# Reshaping an antibody interface against a DUF1801 protein

The target is a DUF1801 domain-containing protein from Bacteroidota: MNQDKEATHFIEKAGEEQREILKLLRNLIAQAVPEAKEQFKWNRPVYGTQKDFSYLQTAKNYVTLGFFNFKKVDDPKRLLEGTGKQMRHIKISKKEDIKAELFSTMLHQAAKQSGN

The starting binder is an antibody Fv: VH: EVKLHQSGAELVNPGASVKISCKAPGYNVTLHFLEWVKQRPGHGLEWIGEILPSLDFINYNEKFKDKATFTADTSSNTAYMQLSSLTSDDSAVYYCAKPIRRYWGQGTTVTVSS VL: DIELTQSPSSMYASLGERVTITCKASQDISSVPNWFQQKPGKSPKTLIYHTTSLKDGVPSRFSGSGSGQDYSLIISSLEFEDMGIYYCLQGGDLPRTFGGGTKLELK

Structure prediction before any mutation:
Amino acid sequence: MNQDKEATHFIEKAGEEQREILKLLRNLIAQAVPEAKEQFKWNRPVYGTQKDFSYLQTAKNYVTLGFFNFKKVDDPKRLLEGTGKQMRHIKISKKEDIKAELFSTMLHQAAKQSGN
Amino acid sequence: EVKLHQSGAELVNPGASVKISCKAPGYNVTLHFLEWVKQRPGHGLEWIGEILPSLDFINYNEKFKDKATFTADTSSNTAYMQLSSLTSDDSAVYYCAKPIRRYWGQGTTVTVSS
Amino acid sequence: DIELTQSPSSMYASLGERVTITCKASQDISSVPNWFQQKPGKSPKTLIYHTTSLKDGVPSRFSGSGSGQDYSLIISSLEFEDMGIYYCLQGGDLPRTFGGGTKLELK
């Protein structure tokens, strides 16, 4: 996976704890979806193949791992939050909140070309 | 295509420690998620934990938090697991693996003498 | 911890036979499971990841299916080289856990 310059700047400018979480999530996305392209859109890192499937964002006390279409993603742990028609996100407040294999599966599902 | 290489078999005394290495040619294991697994006859396979060394990310299985310690050496691109206070229950084959698509090391046999 | 119950624990099968090995989880584990094969004295060899994805170099006679709590590994036509022990693995919850294994022997 390529590293976008603006996405790198966004990550490097984050607060120390958020920066560590962002770096872990970027690494995880690259491992889960090696074919993904990183872009900077809507003031955040955005990840896509033929379509955008995920994004990273910061808030005061957490990092957001976002999904553009939650219907593609199994969420047995009920981690997904939000009220949008298709968009949901996971809030990550500390490194220990990162479930590497679960998140990898969710990212793989989100990136999968839909038959619908 | 990723080949994880582990250090060789160990014969150790009870109460001692052992340090198992894991690395791969052309692949810097310290930049990626790595996991450790224990295998004993009659006890199946047990997940010890995971690490991403370069980002200081470590998760231990609670069962092993006082037994295993994960470290890495960025100058040699090598990950390590140290097992402490060895007992006969620690005699097993230990694997490092790249999680998700699962590439397994060849295993390291540890035998704790009685 | 999530328990994975494999069935059967052992079996005999003939060359060319269709073999099904099942893995039942104590709770919903999403589509995370791996399946791997281990031969005596050898390290594990991953066959299937993400429930249905065939790892590169694995023969197409292997397939995986399932969702929720119920998952299967299928060998469409058994070959001599398929002897060994088969395991399922879930990583959707921590700690990651393994099935007890299924020993597959040829008649």
């Amino acid at each position: 996976m390529n590293q976008d310059k603006e996405a790198t700047h966004f990550i490097e400018k984050a607060g120390e704890e958020q920066r560590e979480i962002l770096k872990l999530l970027r690494n995880l996305i690259a491992q889960a979806v090696p074919e993904a392209k990183e872009q900077f859109k809507w003031n955040r890192p955005v990840y896509g193949t033929q379509k955008d499937f995920s994004y990273l964002q910061t808030a005061k006390n957490y990092v957001t791992l976002g999904f553009f279409n939650f219907k593609k993603v199994d969420d047995p742990k009920r981690l997904l939050e939000g009220t949008g028609k298709q968009m949901r996100h996971i809030k990550i407040s500390k490194k220990e909140d990162i479930k590497a294999e679960l998140f990898s599966t969710m990212l793989h599902q989100a990136a999968k070309q839909s038959g619908n | 295509e990723v080949k994880l290489h582990q250090s060789g078999a160990e014969l150790v005394n009870p109460g001692a420690s052992v340090k198992i290495s894991c690395k791969a040619p052309g692949y810097n294991v310290t930049l990626h998620f790595l996991e450790w697994v224990k295998q004993r006859p009659g006890h199946g396979l047990e997940w010890i934990g995971e690490i991403l060394p370069s980002l200081d990310f470590i998760n231990y299985n609670e069962k092993f938090k006082d037994k295993a310690t994960f470290t890495a050496d960025t100058s040699s691109n090598t990950a390590y697991m140290q097992l402490s206070s060895l007992t006969s229950d620690d005699s097993a084959v230990y694997y490092c693996a790249k999680p998700i698509r699962r590439y397994w090391g060849q295993g390291t046999t540890v035998t704790v003498s009685s | 911890d999530i328990e994975l119950t494999q069935s059967p624990s052992s079996m005999y099968a003939s060359l060319g036979e269709r073999v099904t090995i099942t893995c039942k989880a104590s709770q919903d584990i999403s589509s995370v499971p791996n399946w791997f094969q281990q031969k005596p004295g050898k390290s594990p060899k991953t066959l299937i990841y993400h429930t249905t994805s065939l790892k590169d170099g694995v023969p197409s006679r292997f397939s995986g299916s399932g969702s929720g709590q119920d998952y299967s590994l299928i060998i469409s036509s058994l070959e001599f080289e398929d002897m060994g022990i088969y395991y399922c693995l879930q990583g959707g919850d921590l700690p990651r856990t393994f099935g007890g294994g299924t020993k597959l022997e040829l008649k």

Numbering runs sequentially along each chain shown, rather than following an antibody scheme. Every structure and outcome here is a computer prediction, not a laboratory measurement.

The site is mostly helical. The heavy chain faces the target's nonpolar Leu24, Leu28, Ile98 and Ala100, along with its polar Asn27 and Lys95. The light chain reaches target Pro76, Thr105 and His108, and both chains meet the target's acidic Glu101.

## Round 1: heavy-chain L55I

Heavy-chain Leu55, in CDR-H2, rests against target Lys23 and Leu24. L55I moves its branch point closer to the backbone. Binding-wise, the variant is predicted to be impaired, so the starting design stays.

Ile55 meets target Glu20, Leu24 and Lys95, with a backbone hydrogen bond to the last. However, heavy-chain Asp56 loses its own bond to that lysine, while heavy-chain Phe33 and Leu52 slip off target Leu28 and Asn27, respectively. The new shape may cost its neighbors more than it adds.

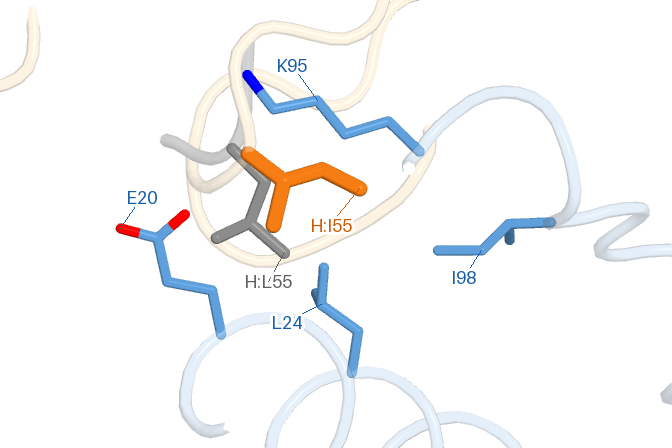
Heavy-chain L55I, with the old side chain (gray) laid onto the pose of the new one (orange), beside target Glu20, Leu24, Lys95 and Ile98 (blue). These views use one predicted model apiece and draw its polar contacts as dashes; a bond that most other predictions lack is treated as absent in the text.

## Round 2: light-chain G91N

Light-chain Gly91, in CDR-L3, only grazes target Glu101 and Leu102. For G91N, the predicted binding verdict is strongly unfavorable, and the swap is dropped.

The variant cannot be placed reliably on the target, leaving no contacts to interpret. Glycine has no side chain, so there may simply be no room for asparagine.

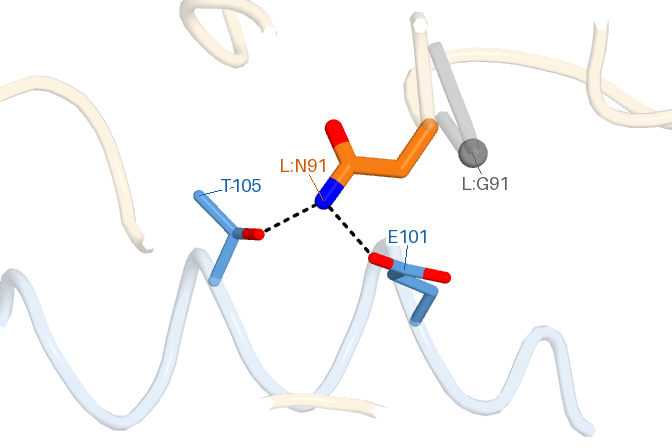
Light-chain G91N with target Glu101 and Thr105.

## Round 3: heavy-chain L52I

Heavy-chain Leu52, in CDR-H2, lies against target Leu24 and Asn27. L52I is a large loss for predicted binding, and the starting design remains the best so far.

Again, no dependable bound structure emerges. Both side chains are nonpolar and equal in size, which suggests that the trouble is isoleucine's shape.

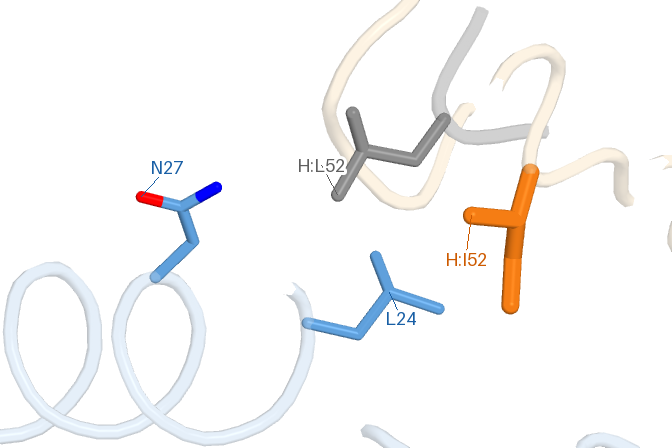
Heavy-chain L52I with target Leu24 and Asn27.

## Round 4: heavy-chain I100V

Heavy-chain Ile100, in CDR-H3, presses on target Ser104, and I100V shortens it by one carbon. The computed ranking places this variant below the best design so far, so isoleucine stays.

Val100 just brushes target Glu101 and Ser104. Heavy-chain Leu52 also leaves target Leu24, and heavy-chain Asp56 loses its backbone hydrogen bond to target Lys95. The longer side chain probably helps seat the heavy chain.

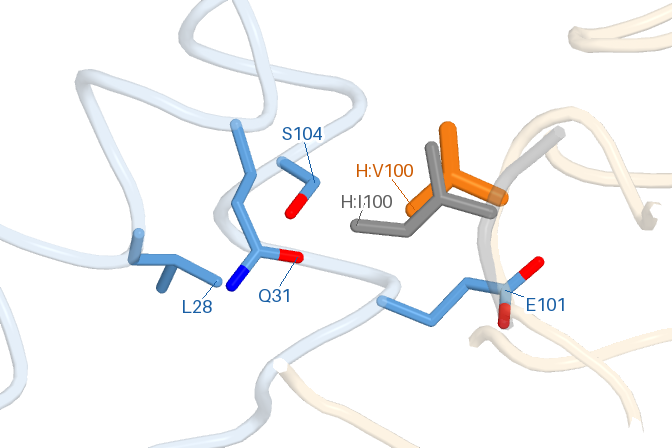
Heavy-chain I100V with target Leu28, Gln31, Glu101 and Ser104.

## Round 5: light-chain V32T

Light-chain Val32, in CDR-L1, contacts target Glu101 and Thr105. V32T exchanges a methyl group for a hydroxyl. The mutant is expected to bind more tightly than the starting design and becomes the best design so far.

Thr32 sits against target Leu102 and Thr105. Target Glu101 gains a backbone hydrogen bond with heavy-chain Ile100 but loses its salt bridge to heavy-chain Arg102. Threonine may suit this partly polar surface because it adds polarity while preserving valine's shape.

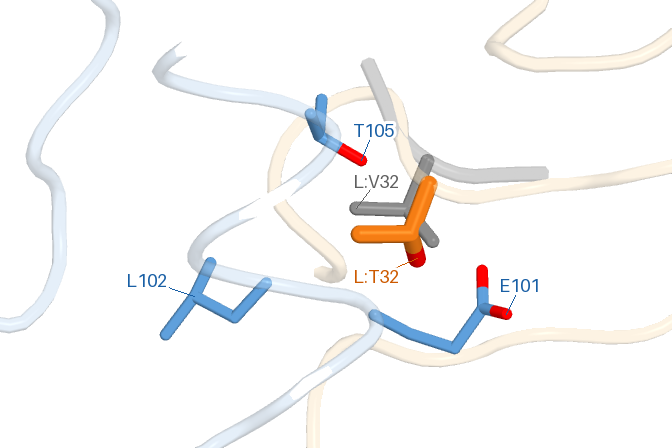
Light-chain V32T with target Glu101, Leu102 and Thr105.

## Round 6: heavy-chain L55I and light-chain S53F

Heavy-chain Leu55 now touches target Lys23 and Leu24 and makes a backbone hydrogen bond to target Lys95. Light-chain Ser53, in CDR-L2, hydrogen-bonds to target His108. With L55I and S53F together, modelled binding is severely impaired, and neither swap is kept.

Ile55 retains the packing without the hydrogen bond, and Phe53 leans on target His108 instead of bonding to it. Some packing appears elsewhere, but heavy-chain Phe57 leaves target Ile98 and light-chain Thr32 leaves target Thr105. The lost hydrogen bonds may matter, though the blame cannot be divided between the swaps.

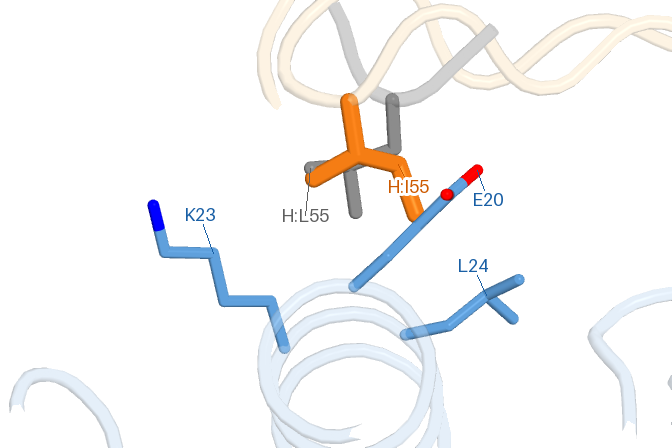
Heavy-chain L55I with target Glu20, Lys23 and Leu24.

## Round 7: heavy-chain F33G and R101M

Heavy-chain Phe33, in CDR-H1, covers target Leu28 and Ala100. Heavy-chain Arg101, in CDR-H3, lies along target Pro34 and forms a salt bridge with target Glu35. Combining F33G and R101M is a large loss for predicted binding, so both are discarded.

How this variant would sit on the target is uncertain. Removing the ring could leave a cavity, and methionine cannot form a salt bridge. Either or both could be responsible.

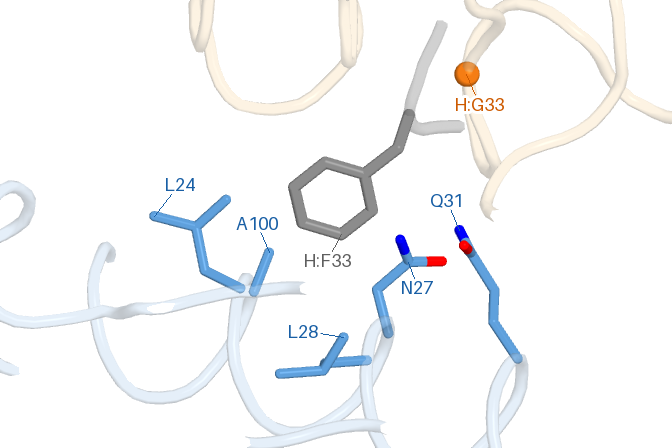
Heavy-chain F33G with target Leu24, Asn27, Leu28, Gln31 and Ala100.

## Round 8: heavy-chain P99T

Heavy-chain Pro99, in CDR-H3, makes only glancing contact with target Glu101. The prediction puts P99T about level with the best design so far, and proline is retained.

Thr99 is similarly peripheral. Heavy-chain His32 gains contact with target Gln31, and heavy-chain Glu35 no longer crowds the like-charged target Glu101. Meanwhile, heavy-chain Leu52 leaves target Leu24, and heavy-chain Ile100 loses its backbone hydrogen bond. These changes may roughly cancel.

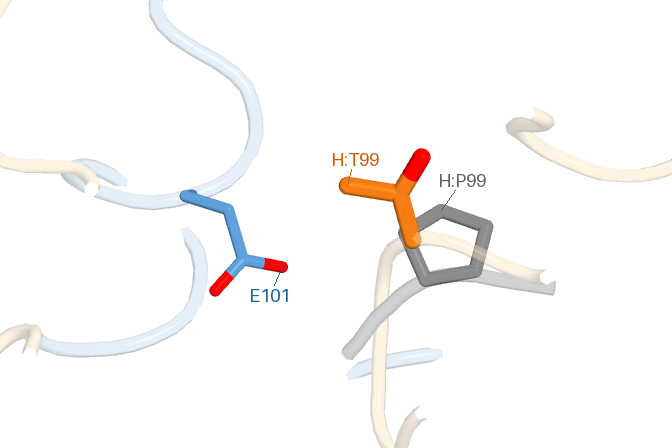
Heavy-chain P99T with target Glu101.

## Round 9: heavy-chain L52I

Heavy-chain Leu52 still rests on target Leu24 and Asn27, and L52I is now tried with light-chain Thr32 present. The mutant is expected to bind far more weakly than the best design so far and is rejected.

This time the contacts can be read: Ile52 hardly reaches either partner. Heavy-chain Phe57 also loses target Ile98, although heavy-chain Ile100 picks up target Ala32. Branching next to the backbone seems to put the bulk too far from the target's helix.

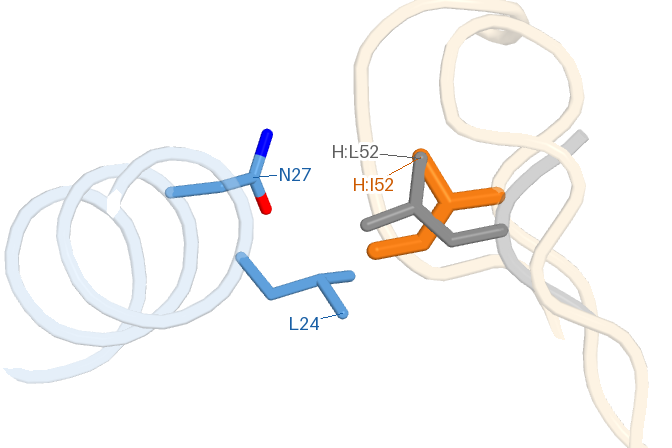
Heavy-chain L52I beside target Leu24 and Asn27.

## Round 10: heavy-chain F57Y

Heavy-chain Phe57, in CDR-H2, nestles among target Leu24, Lys95 and Ile98. F57Y adds a hydroxyl to the ring's tip. In terms of predicted binding, the variant is impaired, so phenylalanine stays.

Of those target partners, Tyr57 keeps only Leu24. The hydroxyl probably fits poorly among their hydrocarbon groups and displaces the ring.

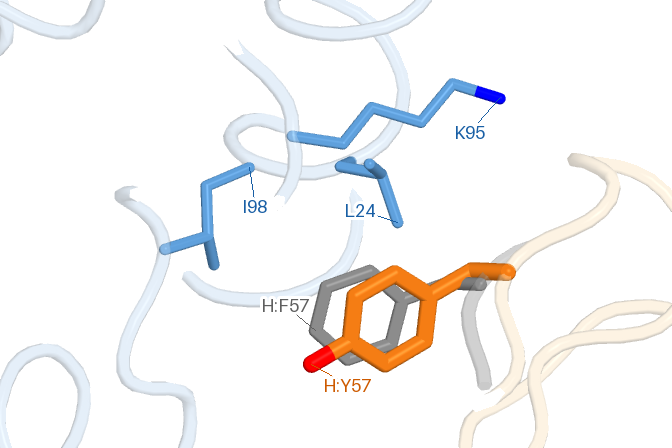
Heavy-chain F57Y with target Leu24, Lys95 and Ile98.

## Round 11: heavy-chain K98Q

Heavy-chain Lys98, in CDR-H3, skims target Gln31, and K98Q removes its positive charge. The computed binding verdict is unfavorable, and lysine is kept.

Gln98 touches the same residue just as lightly, so direct contacts do not explain the result. The cost may be indirect: heavy-chain Leu52 and Phe57 lose target Leu24 and Ile98, respectively, despite gains such as a restored salt bridge between heavy-chain Arg102 and target Glu101.

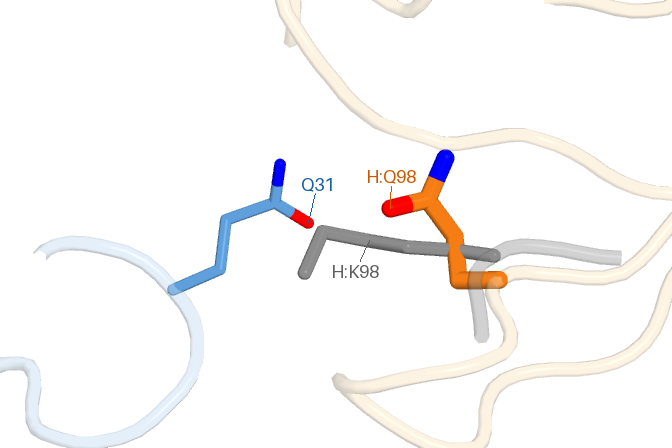
Heavy-chain K98Q with target Gln31.

## Round 12: heavy-chain F33Q

F33Q puts a polar amide where heavy-chain Phe33 meets target Leu28 and Ala100. The swap is a major loss for modelled binding and is not carried forward.

Gln33 makes only faint contact with target Gln31 and Ala100. Heavy-chain Lys98 gains a hydrogen bond to target Gln31, and heavy-chain Arg102 pairs with target Glu101, but these apparently cannot make up for placing a polar group over a nonpolar patch.

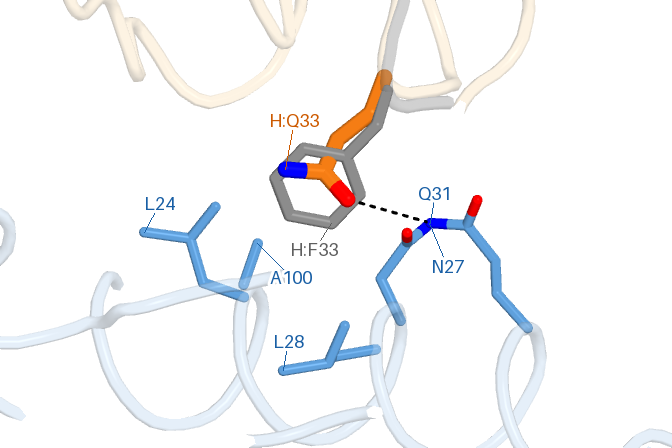
Heavy-chain F33Q with target Leu24, Asn27, Leu28, Gln31 and Ala100.

## Round 13: light-chain T32S

Light-chain Thr32 fits against target Leu102 and Thr105. T32S keeps its hydroxyl and removes its methyl group. The computed ranking puts the variant below the best design so far, so threonine remains.

Ser32 loses target Leu102 and scarcely reaches target Thr105. Together with round 5, this suggests that the position benefits from a hydroxyl but still needs the methyl for packing.

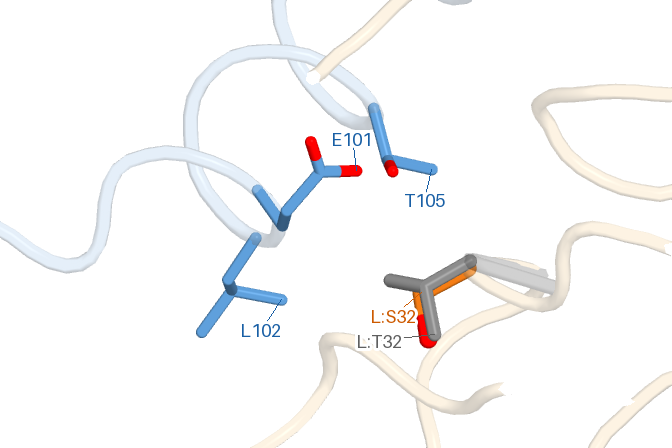
Light-chain T32S with target Glu101, Leu102 and Thr105.

## Round 14: heavy-chain H32N and F33L

In CDR-H1, heavy-chain His32 lightly touches target Asn27 and Gln31, while its neighbor Phe33 covers target Leu28 and Ala100. The mutant carrying H32N and F33L is expected to bind more tightly than the best design so far, and both swaps are carried forward.

Asn32 hydrogen-bonds to target Asn27, while Leu33 only brushes target Asn27, Leu28 and Ala100. Target Glu101 gains a hydrogen bond with light-chain His50 and is no longer close to heavy-chain Glu35, but loses its bond to heavy-chain Ile100. Heavy-chain Leu52 comes off target Leu24. Asparagine may supply a useful bond while leucine keeps the patch nonpolar, but neither swap is tested alone.

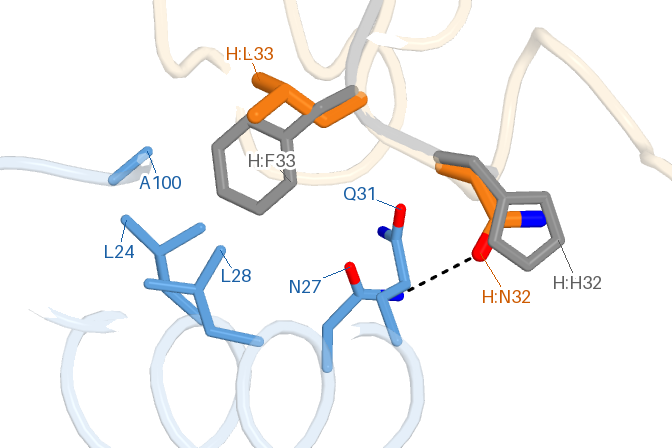
Heavy-chain H32N and F33L with target Leu24, Asn27, Leu28, Gln31 and Ala100.

## Round 15: heavy-chain L52F

Heavy-chain Leu52 now rests only on target Asn27, and L52F gives it a larger, aromatic side chain. Binding-wise, the variant is predicted to be improved, and the swap is kept.

Phe52 spans target Leu24 and Asn27. Heavy-chain Leu55 gains target Glu20, and heavy-chain Ile100 recovers its backbone bond to target Glu101. In exchange, heavy-chain Glu35 approaches that glutamate again, and hydrogen bonds from heavy-chain Leu31 to target Asn27 and from light-chain His50 to target Glu101 disappear. The ring probably supplies reach that leucine only sometimes achieves and isoleucine lacks.

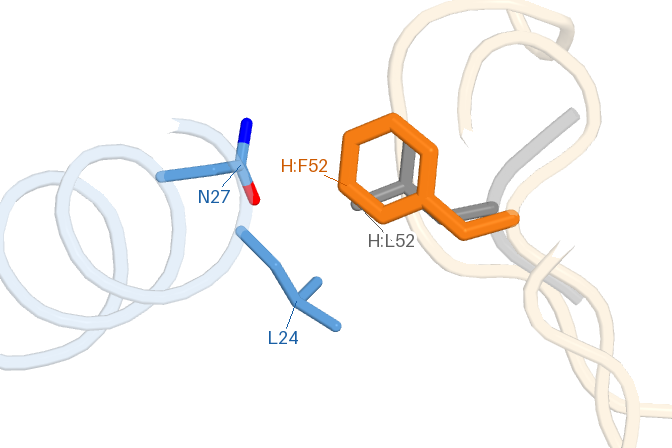
Heavy-chain L52F with target Leu24 and Asn27.

## The resulting design

The best design overall combines light-chain V32T with heavy-chain H32N, F33L and L52F. Its interface is modelled with confidence, and its predicted binding is far better than that of the starting design.

Its sequence is: VH: EVKLHQSGAELVNPGASVKISCKAPGYNVTLNLLEWVKQRPGHGLEWIGEIFPSLDFINYNEKFKDKATFTADTSSNTAYMQLSSLTSDDSAVYYCAKPIRRYWGQGTTVTVSS VL: DIELTQSPSSMYASLGERVTITCKASQDISSTPNWFQQKPGKSPKTLIYHTTSLKDGVPSRFSGSGSGQDYSLIISSLEFEDMGIYYCLQGGDLPRTFGGGTKLELK

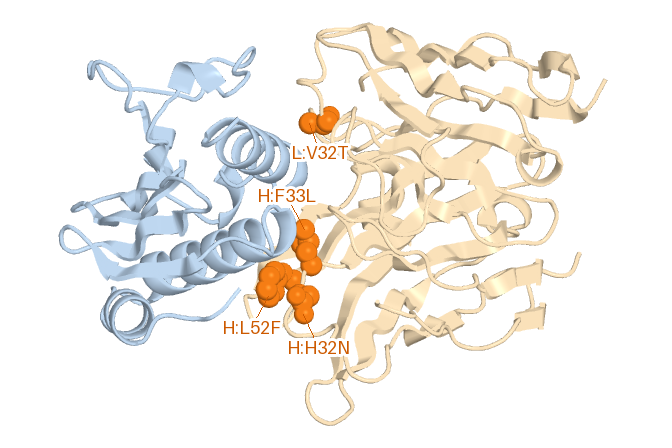
The whole final complex, with the target in pale blue, the binder in pale orange and the side chains that differ from the start as orange spheres.

## What this target wants from a binder

The predictions favor a nonpolar CDR-H2 around target Leu24, with phenylalanine at heavy-chain 52 and 57 and leucine at 55. Shape matters as well as hydrophobicity: isoleucine is disfavored at 52 and 55, as is tyrosine at 57.

Near target Leu28 and Ala100, they favor a sizeable nonpolar residue at heavy-chain 33, with the best result from leucine paired with an Asn32 that bonds to target Asn27. Along the helix bearing target Glu101, they prefer isoleucine at heavy-chain 100 and the branched, polar threonine at light-chain 32, and shortening either costs predicted binding. Light-chain Arg96 forms a salt bridge with that glutamate in both the starting and final models, though no swap tests it.

The predictions also favor keeping light-chain Gly91 and heavy-chain Lys98. More tentatively, since they change only in paired swaps, light-chain Ser53 and heavy-chain Arg101 appear worth preserving for their polar contacts.